Antibody Fv designs against a Bradyrhizobium DUF6894 protein

A lone tryptophan on a strand is the most distinctive residue of this site on a DUF6894 family protein from Bradyrhizobium. The site also includes a partly hydrophobic helical face and a loop rich in acidic residues. All structures here are models, and any gain, loss or retention of binding is computed, not measured.

Target, possibly one domain of the protein: MEHAARLGILELMPKYFFHVHSAKPSHDEVGEDLPDDETAWRAATRLVGEVMRDINGKFRPGQDWSLEVTNEARKPIYFITIGSRKLA

Starting Fv: VH: QVQLVQSGAEVKKPGASVKVSCKASGYILHYLVIHWVRQAPGQRLEWMGWIRRFFGRKRYSQKFQDRVTITRDTSTTTAYMELSSLRSEDTAVYYCALIYLPSDDGVEQIWGQGTMVTVSS VL: DIVMTQSPDSLAVSLGERATINCKSSQSLLDDSSGKWRLAWYQQKPGQPPNLLIYWGSTRDSGVPDRFSGSGSGTDFTLTISSLQAEDVAVYYCHQYNPTQQTFGGGTKVEIK

Predicted complex (target, then binder):
């Protein structure tokens, strides 16, 4: 805690943005202050898990869904894609 | 269809606290932030704060930051707003809303039905 | 905090005529990254929550009739109803939506004369 607080006195914690791409895309303008890219990756996977639970079948087979994580420079650093299809 | 359903009206005495719930139903992938806004009778809308649906980060307006607590239940799609040390001027309708800035597909915005909180002696 | 000042407080307009509502902010509402204005307009009817009309200063929300238009820049913004209809009787609010601090205007009650 004290180390994180001291590093925070340098006035920057990296900010990451979590953009959803689906039939109705959602651009993240708020972002999340996270210490590093690895933490952002873990947050991305948790977000995907929560989203899949909340969808509850409303994401239809054949639709694409993806999450794009960008850093503070707005450069994409992670991309998670979920596809589905009906086989019968 | 996304809906926000709020808890029922409440009558409180000065000095008490009130906790209003806001449950989201339906498909809500595109709604990352839940806002709380109140409106006293005959007065303007007042923004109280927001909480991110994911991660739980929150922001309060300076007017309310000493008395308001906004939370969420991570196992449900429910947000809560608690206002403490109530006064008669806190009598208002309290709204929750899913508000986000535009994307290529436009802006989506859903408001709860409102919760009347009456503070009287 | 950004102060939003709306005028007039109330407005009586004959059916089919133009209603004009003004909103002034205490500082620029420019979003540097997009080059757009973080300004929205809402309609609120009695007993109902607000309904979004305009965002980004001038962009009409889906399903909003063409008679509603937003204009302006910097700190000065206008909502225009080109031909007032009976269903347009409501209170109208401007809203600045900076992610860290948001403010609504005082509202303008629009009535049929």
């Amino acid at each position: 805690m004290e180390h994180a607080a001291r590093l925070g006195i340098l006035e920057l914690m990296p900010k990451y943005f979590f953009h959803v791409h689906s039939a109705k895309p959602s651009h993240d303008e708020v972002g999340e202050d996270l210490p590093d890219d690895e933490t952002a990756w873990r947050a991305a996977t948790r977000l995907v898990g929560e989203v899949m639970r909340d969808i509850n079948g409303k994401f239809r087979p054949g639709q694409d869904w993806s999450l794009e994580v960008t850093n503070e420079a707005r450069k994409p650093i992670y991309f998670i894609t979920i596809g589905s299809r009906k086989l019968a | 269809q996304v809906q926000l359903v709020q808890s029922g009206a409440e009558v409180k005495k000065p000095g008490a606290s009130v906790k209003v719930s806001c449950k989201a139903s339906g498909y809500i992938l595109h709604y990352l932030v839940i806002h709380w806004v109140r409106q006293a009778p005959g007065q303007r809308l007042e923004w109280m704060g927001w909480i991110r649906r994911f991660f739980g980060r929150k922001r309060y307006s300076q007017k309310f930051q000493d008395r308001v607590t906004i939370t969420r239940d991570t196992s449900t799609t429910t947000a809560y707003m608690e206002l403490s040390s109530l006064r008669s001027e806190d009598t208002a309708v309290y709204y929750c809303a899913l508000i986000y800035l535009p994307s290529d597909d436009g802006v989506e915005q859903i408001w709860g039905q409102g919760t009347m909180v009456t503070v009287s002696s | 905090d950004i102060v939003m000042t709306q005028s007039p407080d109330s407005l009586a307009v004959s059916l089919g005529e133009r209603a004009t509502i003004n909103c002034k902010s205490s500082q620029s509402l420019l979003d540097d990254s997009s080059g757009k204005w973080r300004l929205a307009w809402y309609q609120q009817k009695p007993g109902q929550p607000p309904n979004l009309l305009i965002y980004w200063g001038s962009t009409r929300d889906s399903g909003v009739p063409d008679r509603f238009s937003g204009s302006g820049s910097g700190t000065d913004f206008t909502l225009t109803i080109s031909s007032l209809q009976a269903e347009d009787v409501a209170v109208y609010y401007c809203h600045q939506y900076n992610p860290t601090q948001q403010t609504f205007g005082g509202g303008t009650k629009v009535e049929i004369k």

Numbering is sequential along each chain, not by an antibody scheme. Binder residues carry VH or VL, and unprefixed residues belong to the target. At the start, CDR-H1 lies against V51, I55 and W65. In CDR-H2, VH F54 and VH F55 cover the helical face and F18, while VH R52 forms salt bridges with D28 and E32. VL R38 pairs with E29. Each design is built on the running best and compared with it.

Design 1, VH R57→T/L101→I, ranks higher and becomes the running best. In CDR-H2, VH R57 pairs with D33 and rests on E32, but also sits near the positive K15. Threonine gives up the salt bridge, removes the like charge and hydrogen-bonds to E32, plausibly a good trade. In CDR-H3, VH L101 only grazes E29 and isoleucine makes no lasting contact, though its share in the gain cannot be separated.

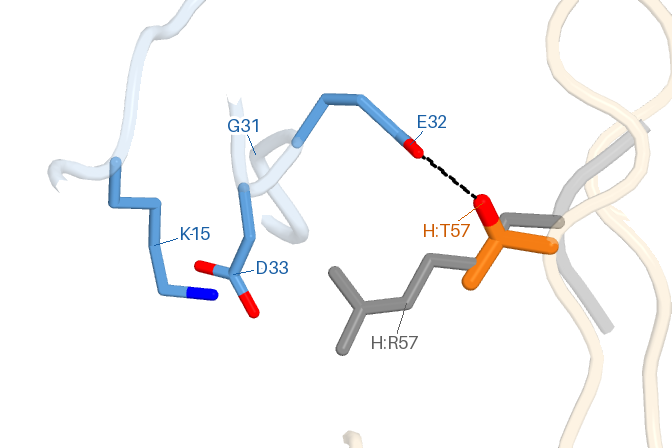
VH R57→T near K15, E32 and D33, with the old side chain gray, the new one orange and target residues blue. The close-ups each come from a single predicted structure, whose polar contacts are dashed; some don't hold up in repeat predictions, and the text doesn't count them.

Design 2, VH W50→N/R52→V/P102→H, ranks far lower. It cannot be placed on the target with confidence, so only the old contacts are informative. VH W50 and VH R52 both cover V30, and the arginine also engages D28, E32 and the G31 backbone. The smaller, uncharged replacements probably give up this hold on the acidic loop. VH P102 has no regular contact to lose.

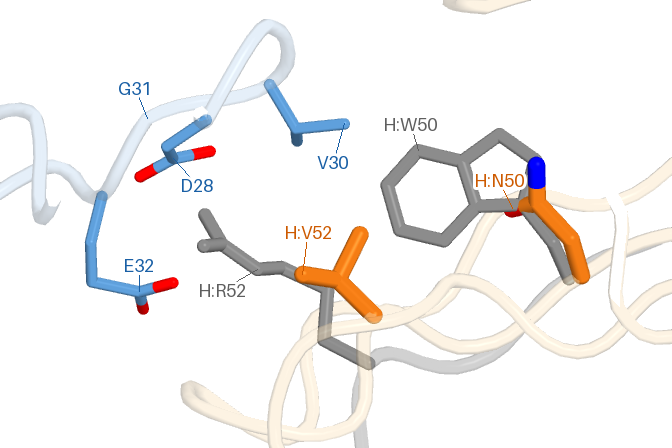
VH R52→V/W50→N laid onto the earlier pose, with D28, V30, G31 and E32.

Design 3, VH F54→Y/F55→N, also ranks far lower, again without a reliable pose. In the running best, VH F54 lies on R46, L47 and E50, and VH F55 on F18 and E32. Adding a hydroxyl to one ring and replacing the other with a small amide likely spoils this nonpolar packing.

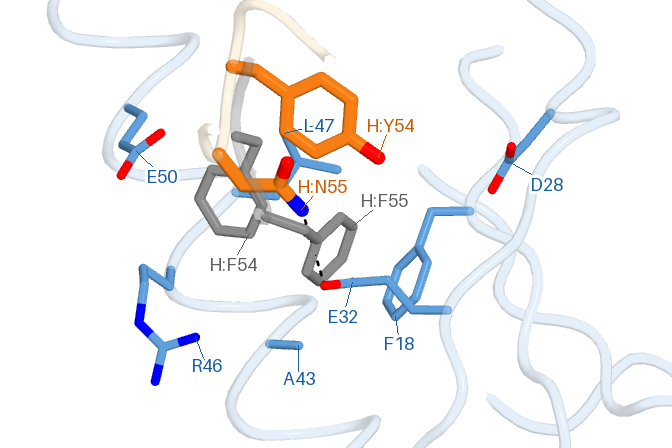
VH F54→Y/F55→N with F18, E32, R46, L47 and E50.

With VH H30→V/F55→Y, design 4 ranks lower. Valine in CDR-H1 trades the histidine's contact with V20 for L47 and V51. Tyrosine keeps E32, reaches A43 and L47 and hydrogen-bonds to the A43 backbone, but leaves F18. VH R52 also loses its bond to G31. The new contacts may not make up for those lost.

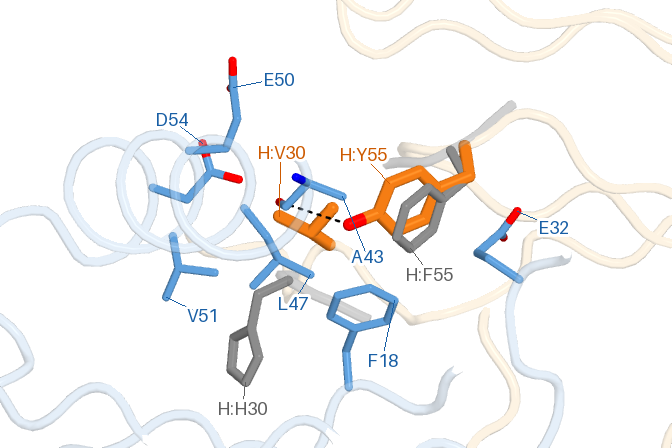
VH H30→V/F55→Y with F18, E32, A43, L47 and V51.

Design 5, VH Y31→S/S103→Y, ranks higher, and both changes carry forward. The tyrosine in CDR-H1 rests on V20 and S26, whereas serine makes no persistent contact. The new tyrosine in CDR-H3 only brushes E29, so the contacts do not explain the gain.

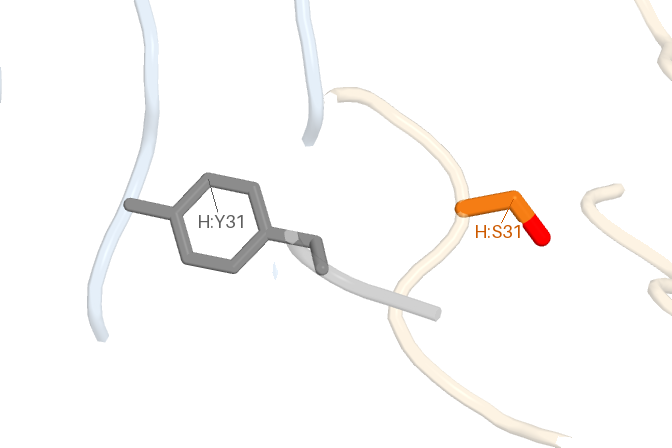
VH Y31→S, with the old binder laid onto the new pose and no target residue close enough to draw.

VH S31→L/VL S33→R gives design 6, which ranks level with the running best and is not kept. Leucine reaches the hydrophobic F18 and L47, which serine does not. Arginine in CDR-L1, where serine also has no contact, lands against the positive R74. Better packing and charge repulsion may cancel.

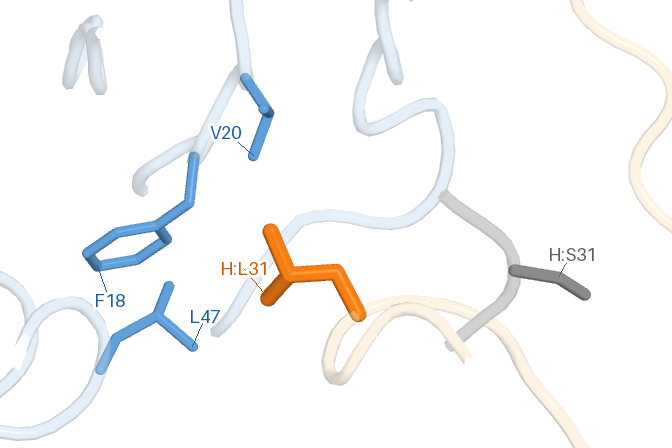
VH S31→L with F18, V20 and L47, the old binder laid onto the new pose.

Design 7, VH L29→I/H30→L, leaves the ranking about the same, so the running best stays. VH L29 skims S26, while isoleucine rests on K24. Leucine gives the previously unengaged VH position 30 hydrophobic contacts with V20, V51 and W65. VH F55 gains L47 but VH Y27 loses I55, suggesting that packing is redistributed more than improved.

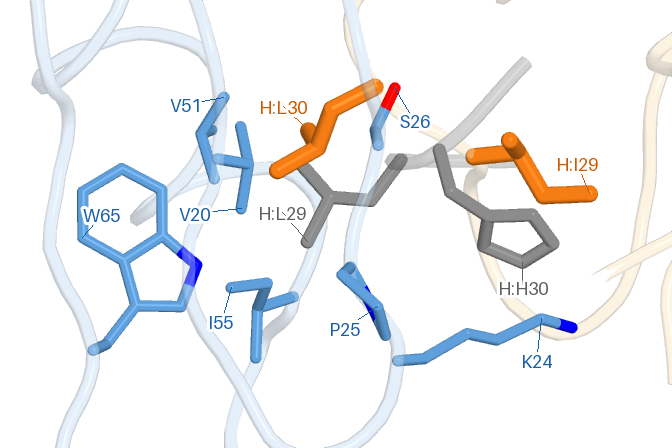
VH H30→L/L29→I with V20, K24, V51 and W65.

Design 8, VH R52→K/F55→R/Y100→H, ranks far lower. Lysine keeps the links to D28, E32 and G31 but no longer covers V30. Arginine at VH position 55 retains E32 and loses F18 and A43, likely because a charged chain suits that nonpolar spot poorly. Histidine in CDR-H3 stays on S26, with the backbone hydrogen bond moving from H27 to P25. VH F54 also slides from R46 and L47 to V51 and D54.

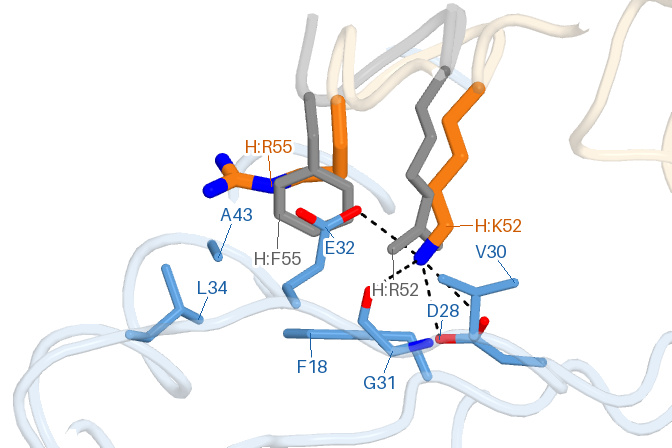
VH R52→K/F55→R with F18, D28, V30, E32 and A43.

For design 9, VH Y27→R/D105→I/VL R38→E, the result is again a far lower rank. VH Y27 packs against I55, but arginine instead sits beside the like-charged K24. Reversing the charge of VL R38 removes its salt bridge with E29. Both look electrostatically unfavorable. VH position 105 hardly meets P25 with either side chain.

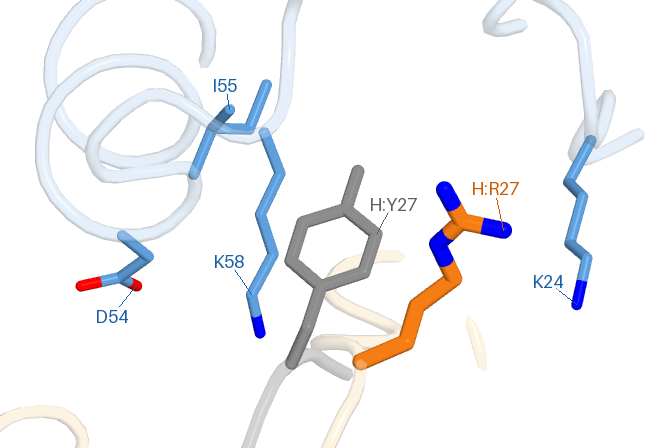
VH Y27→R with K24, D54, I55 and K58.

Design 10, VH Y27→W/H30→Q/L32→Y, ranks lower. Tryptophan keeps I55 and adds V51 and D54. Glutamine, where histidine has no lasting contact, lies on L47 and V51 and hydrogen-bonds to D54. Tyrosine settles on S26, which leucine only grazes. CDR-H1 touches more of the target, so the contacts leave the drop unexplained.

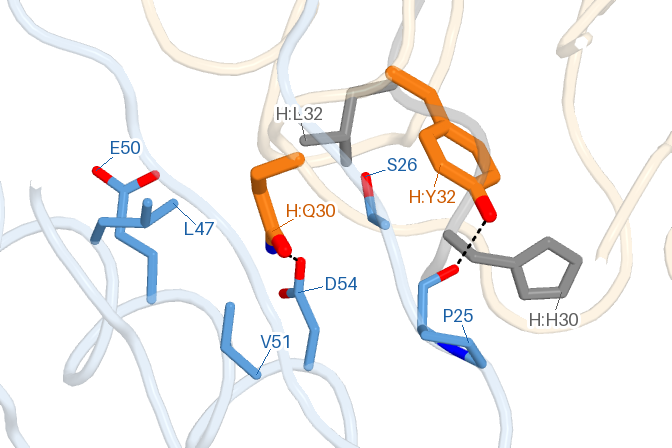
VH H30→Q/L32→Y with S26, L47, V51 and D54, the old binder laid onto the new pose.

VH F55→M/I101→N makes design 11 rank far lower. Methionine keeps E32 but loses F18 and A43, suggesting that a flexible hydrophobic chain cannot stand in for the flat ring. Asparagine, like the isoleucine before it, only brushes E29. Elsewhere, VH F54 loses R46 and VH Y100 loses its bond to the H27 backbone.

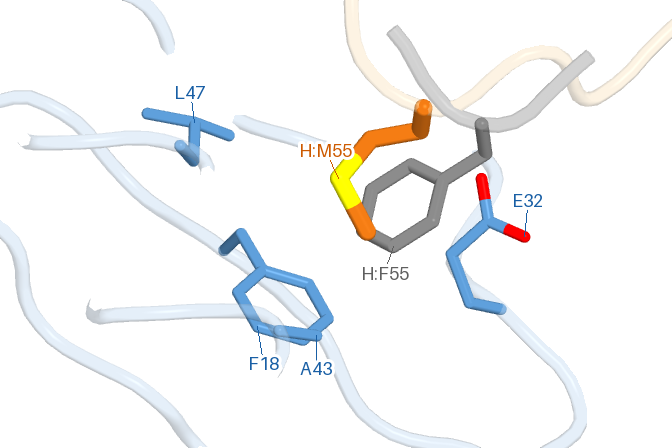
VH F55→M with F18, E32, A43 and L47.

Design 12, VH S31→L/V33→P/VL D32→S, ranks higher and takes over as the running best. Leucine again reaches F18 and L47, this time without an arginine facing R74. Proline just grazes V30, where valine makes no regular contact, and VL position 32 stays clear of the target. In this model VH H30 also lies along the helix and hydrogen-bonds to D54. The hydrophobic packing is a likely contributor, though proline may shape CDR-H1 and losing an aspartate may help near an acidic site.

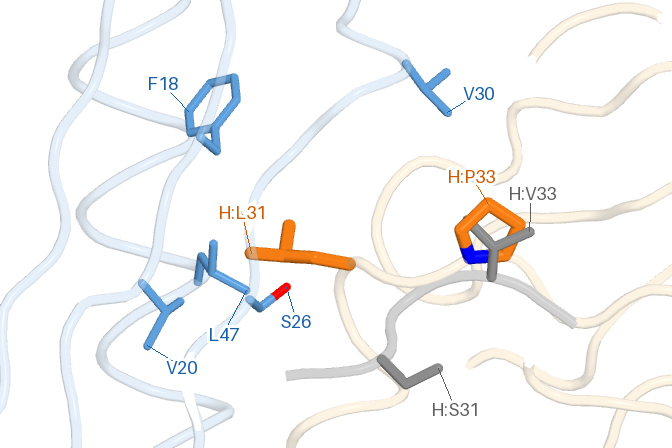
VH S31→L/V33→P with F18, V30 and L47, the old binder laid onto the new pose.

Design 13, VH H30→L/VL S33→R/T100→F, ranks about even and is not kept. VH H30 touches L47, E50, V51 and D54, while leucine retains only E50 and cannot form the hydrogen bond. Arginine again approaches R74. Phenylalanine in CDR-L3 adds packing on V30 that threonine lacks, which may offset these costs.

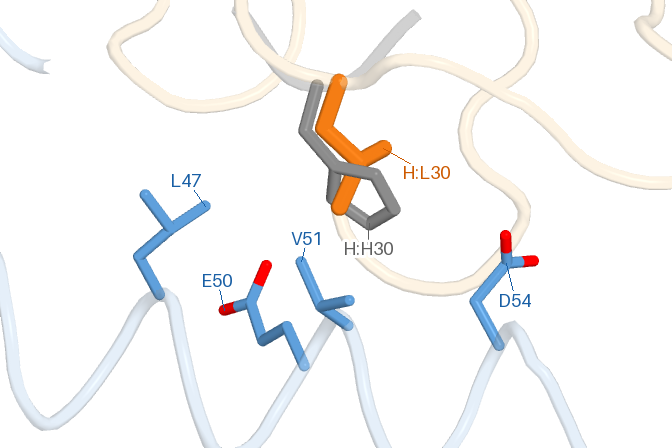
VH H30→L with L47, E50, V51 and D54.

With VH R52→K/F55→H/I101→P, design 14 ranks far lower. Lysine again preserves the salt bridges but loses V30. Histidine keeps F18 and E32 but not A43, and proline, like isoleucine, hardly meets E29. VH H30 lets go of E50 and V51, and VH Y100 of S26. Keeping a charge and a ring in CDR-H2 seems insufficient, although proline could also disturb CDR-H3.

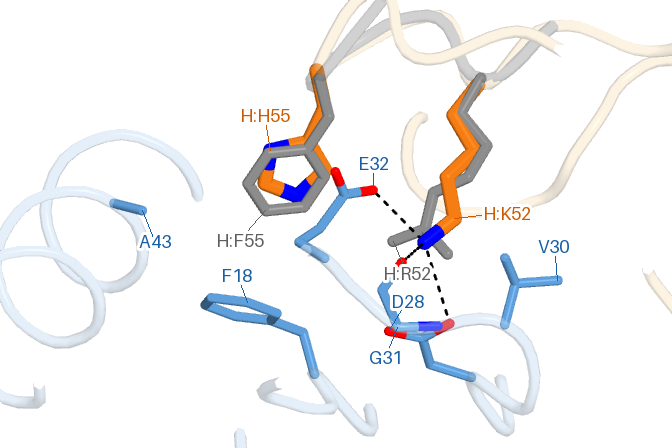
VH R52→K/F55→H with F18, D28, V30, E32 and A43.

Design 15, VH Y27→H/F54→Y/VL R38→G, ranks lower. Histidine touches D54 in place of I55. Tyrosine stays on L47 and E50 and adds hydrogen bonds to R46 and the backbone of A43 and L47, while VH H30 loses its bond to D54. Glycine removes the salt bridge with E29, which now has the like-charged VL D31 nearby, along with a hydrogen bond from VL S33. The new polar contacts apparently do not cover the losses.

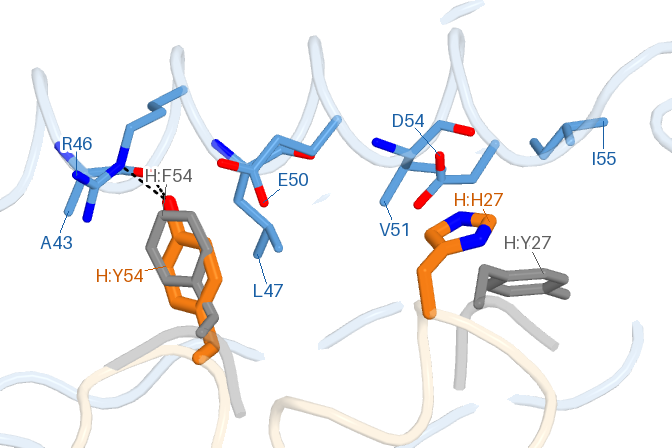
VH F54→Y/Y27→H with A43, R46, L47, E50, D54 and I55.

Design 16, VH F54→Y/T57→V/VL W56→Q, ranks far lower. Tyrosine bonds to the A43 backbone and keeps L47 and E50, but leaves R46. Valine resembles threonine in shape but lacks the hydroxyl that bonds to E32. Glutamine in CDR-L2 loses the tryptophan's faint contact with E29. The pose shifts, taking VH F55 off A43 and VH Y100 off S26 and the H27 backbone, so the cost may be spread across the interface.

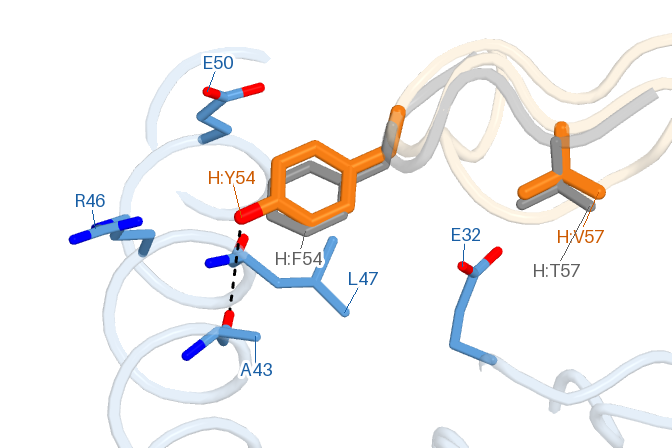
VH F54→Y/T57→V with E32, A43, R46, L47 and E50.

VH F55→I/Y103→I gives design 17 a lower rank. Isoleucine at VH position 55 touches only E32, and VH F54 moves onto the vacated F18 while leaving R46 and E50. VH Y103 rests on H27 in the running best, a contact its replacement loses. Branched side chains seem unable to match the reach of these rings.

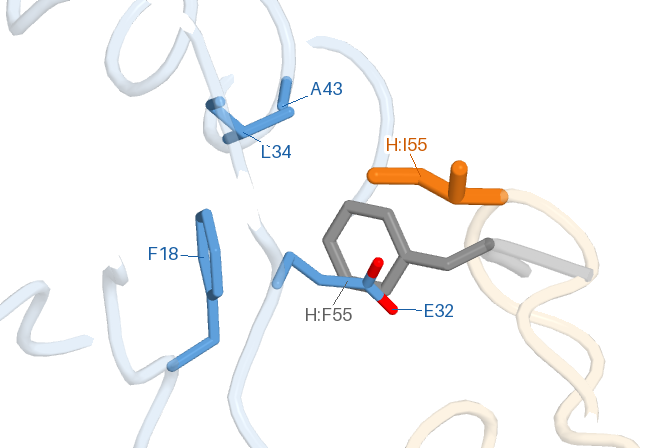
VH F55→I with F18, E32, L34 and A43.

The best overall is design 12, which ranks far higher than the start and has a predicted interface of moderate confidence. It carries VH Y31→L/V33→P/R57→T/L101→I/S103→Y/VL D32→S.

Final Fv: VH: QVQLVQSGAEVKKPGASVKVSCKASGYILHLLPIHWVRQAPGQRLEWMGWIRRFFGTKRYSQKFQDRVTITRDTSTTTAYMELSSLRSEDTAVYYCALIYIPYDDGVEQIWGQGTMVTVSS VL: DIVMTQSPDSLAVSLGERATINCKSSQSLLDSSSGKWRLAWYQQKPGQPPNLLIYWGSTRDSGVPDRFSGSGSGTDFTLTISSLQAEDVAVYYCHQYNPTQQTFGGGTKVEIK

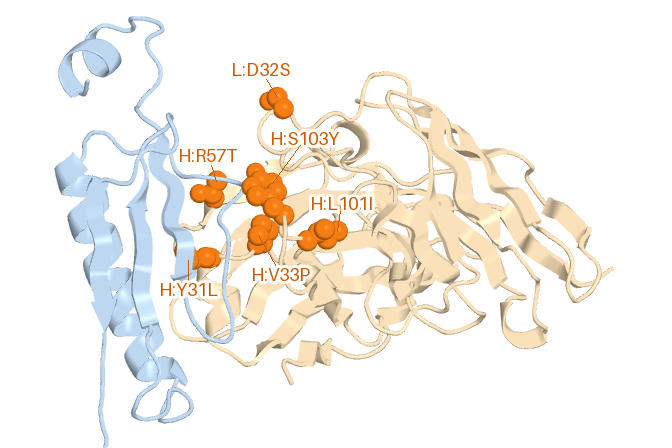
The whole final complex, with the target pale blue, the binder pale orange and side chains that differ from the start as orange spheres.

The predictions favor a binder that covers the hydrophobic patch and complements the acidic loop, though every design combines changes, so each preference is an inference. On the patch, they favor VH F55 against F18 and A43, VH F54 along R46, L47 and E50, VH L31 between F18 and L47, and VH Y27 on I55. VH H30 can bond to D54, although designs with leucine there hold their rank. On the loop, they favor VH R52 for D28 and E32, VH W50 over V30, the hydroxyl of VH T57 at E32, the positive VL R38 at E29, and the rings of VH Y100 and VH Y103 around S26 and H27.

Every design that replaces VH Y27, VH R52, VH F54, VH F55 or VL R38 ranks lower, even with close substitutes such as lysine for VH R52 or tyrosine for either phenylalanine. The predictions argue for keeping these, for avoiding positive side chains beside K15, K24 and probably R74, and against treating extra contacts alone as a sign of tighter binding.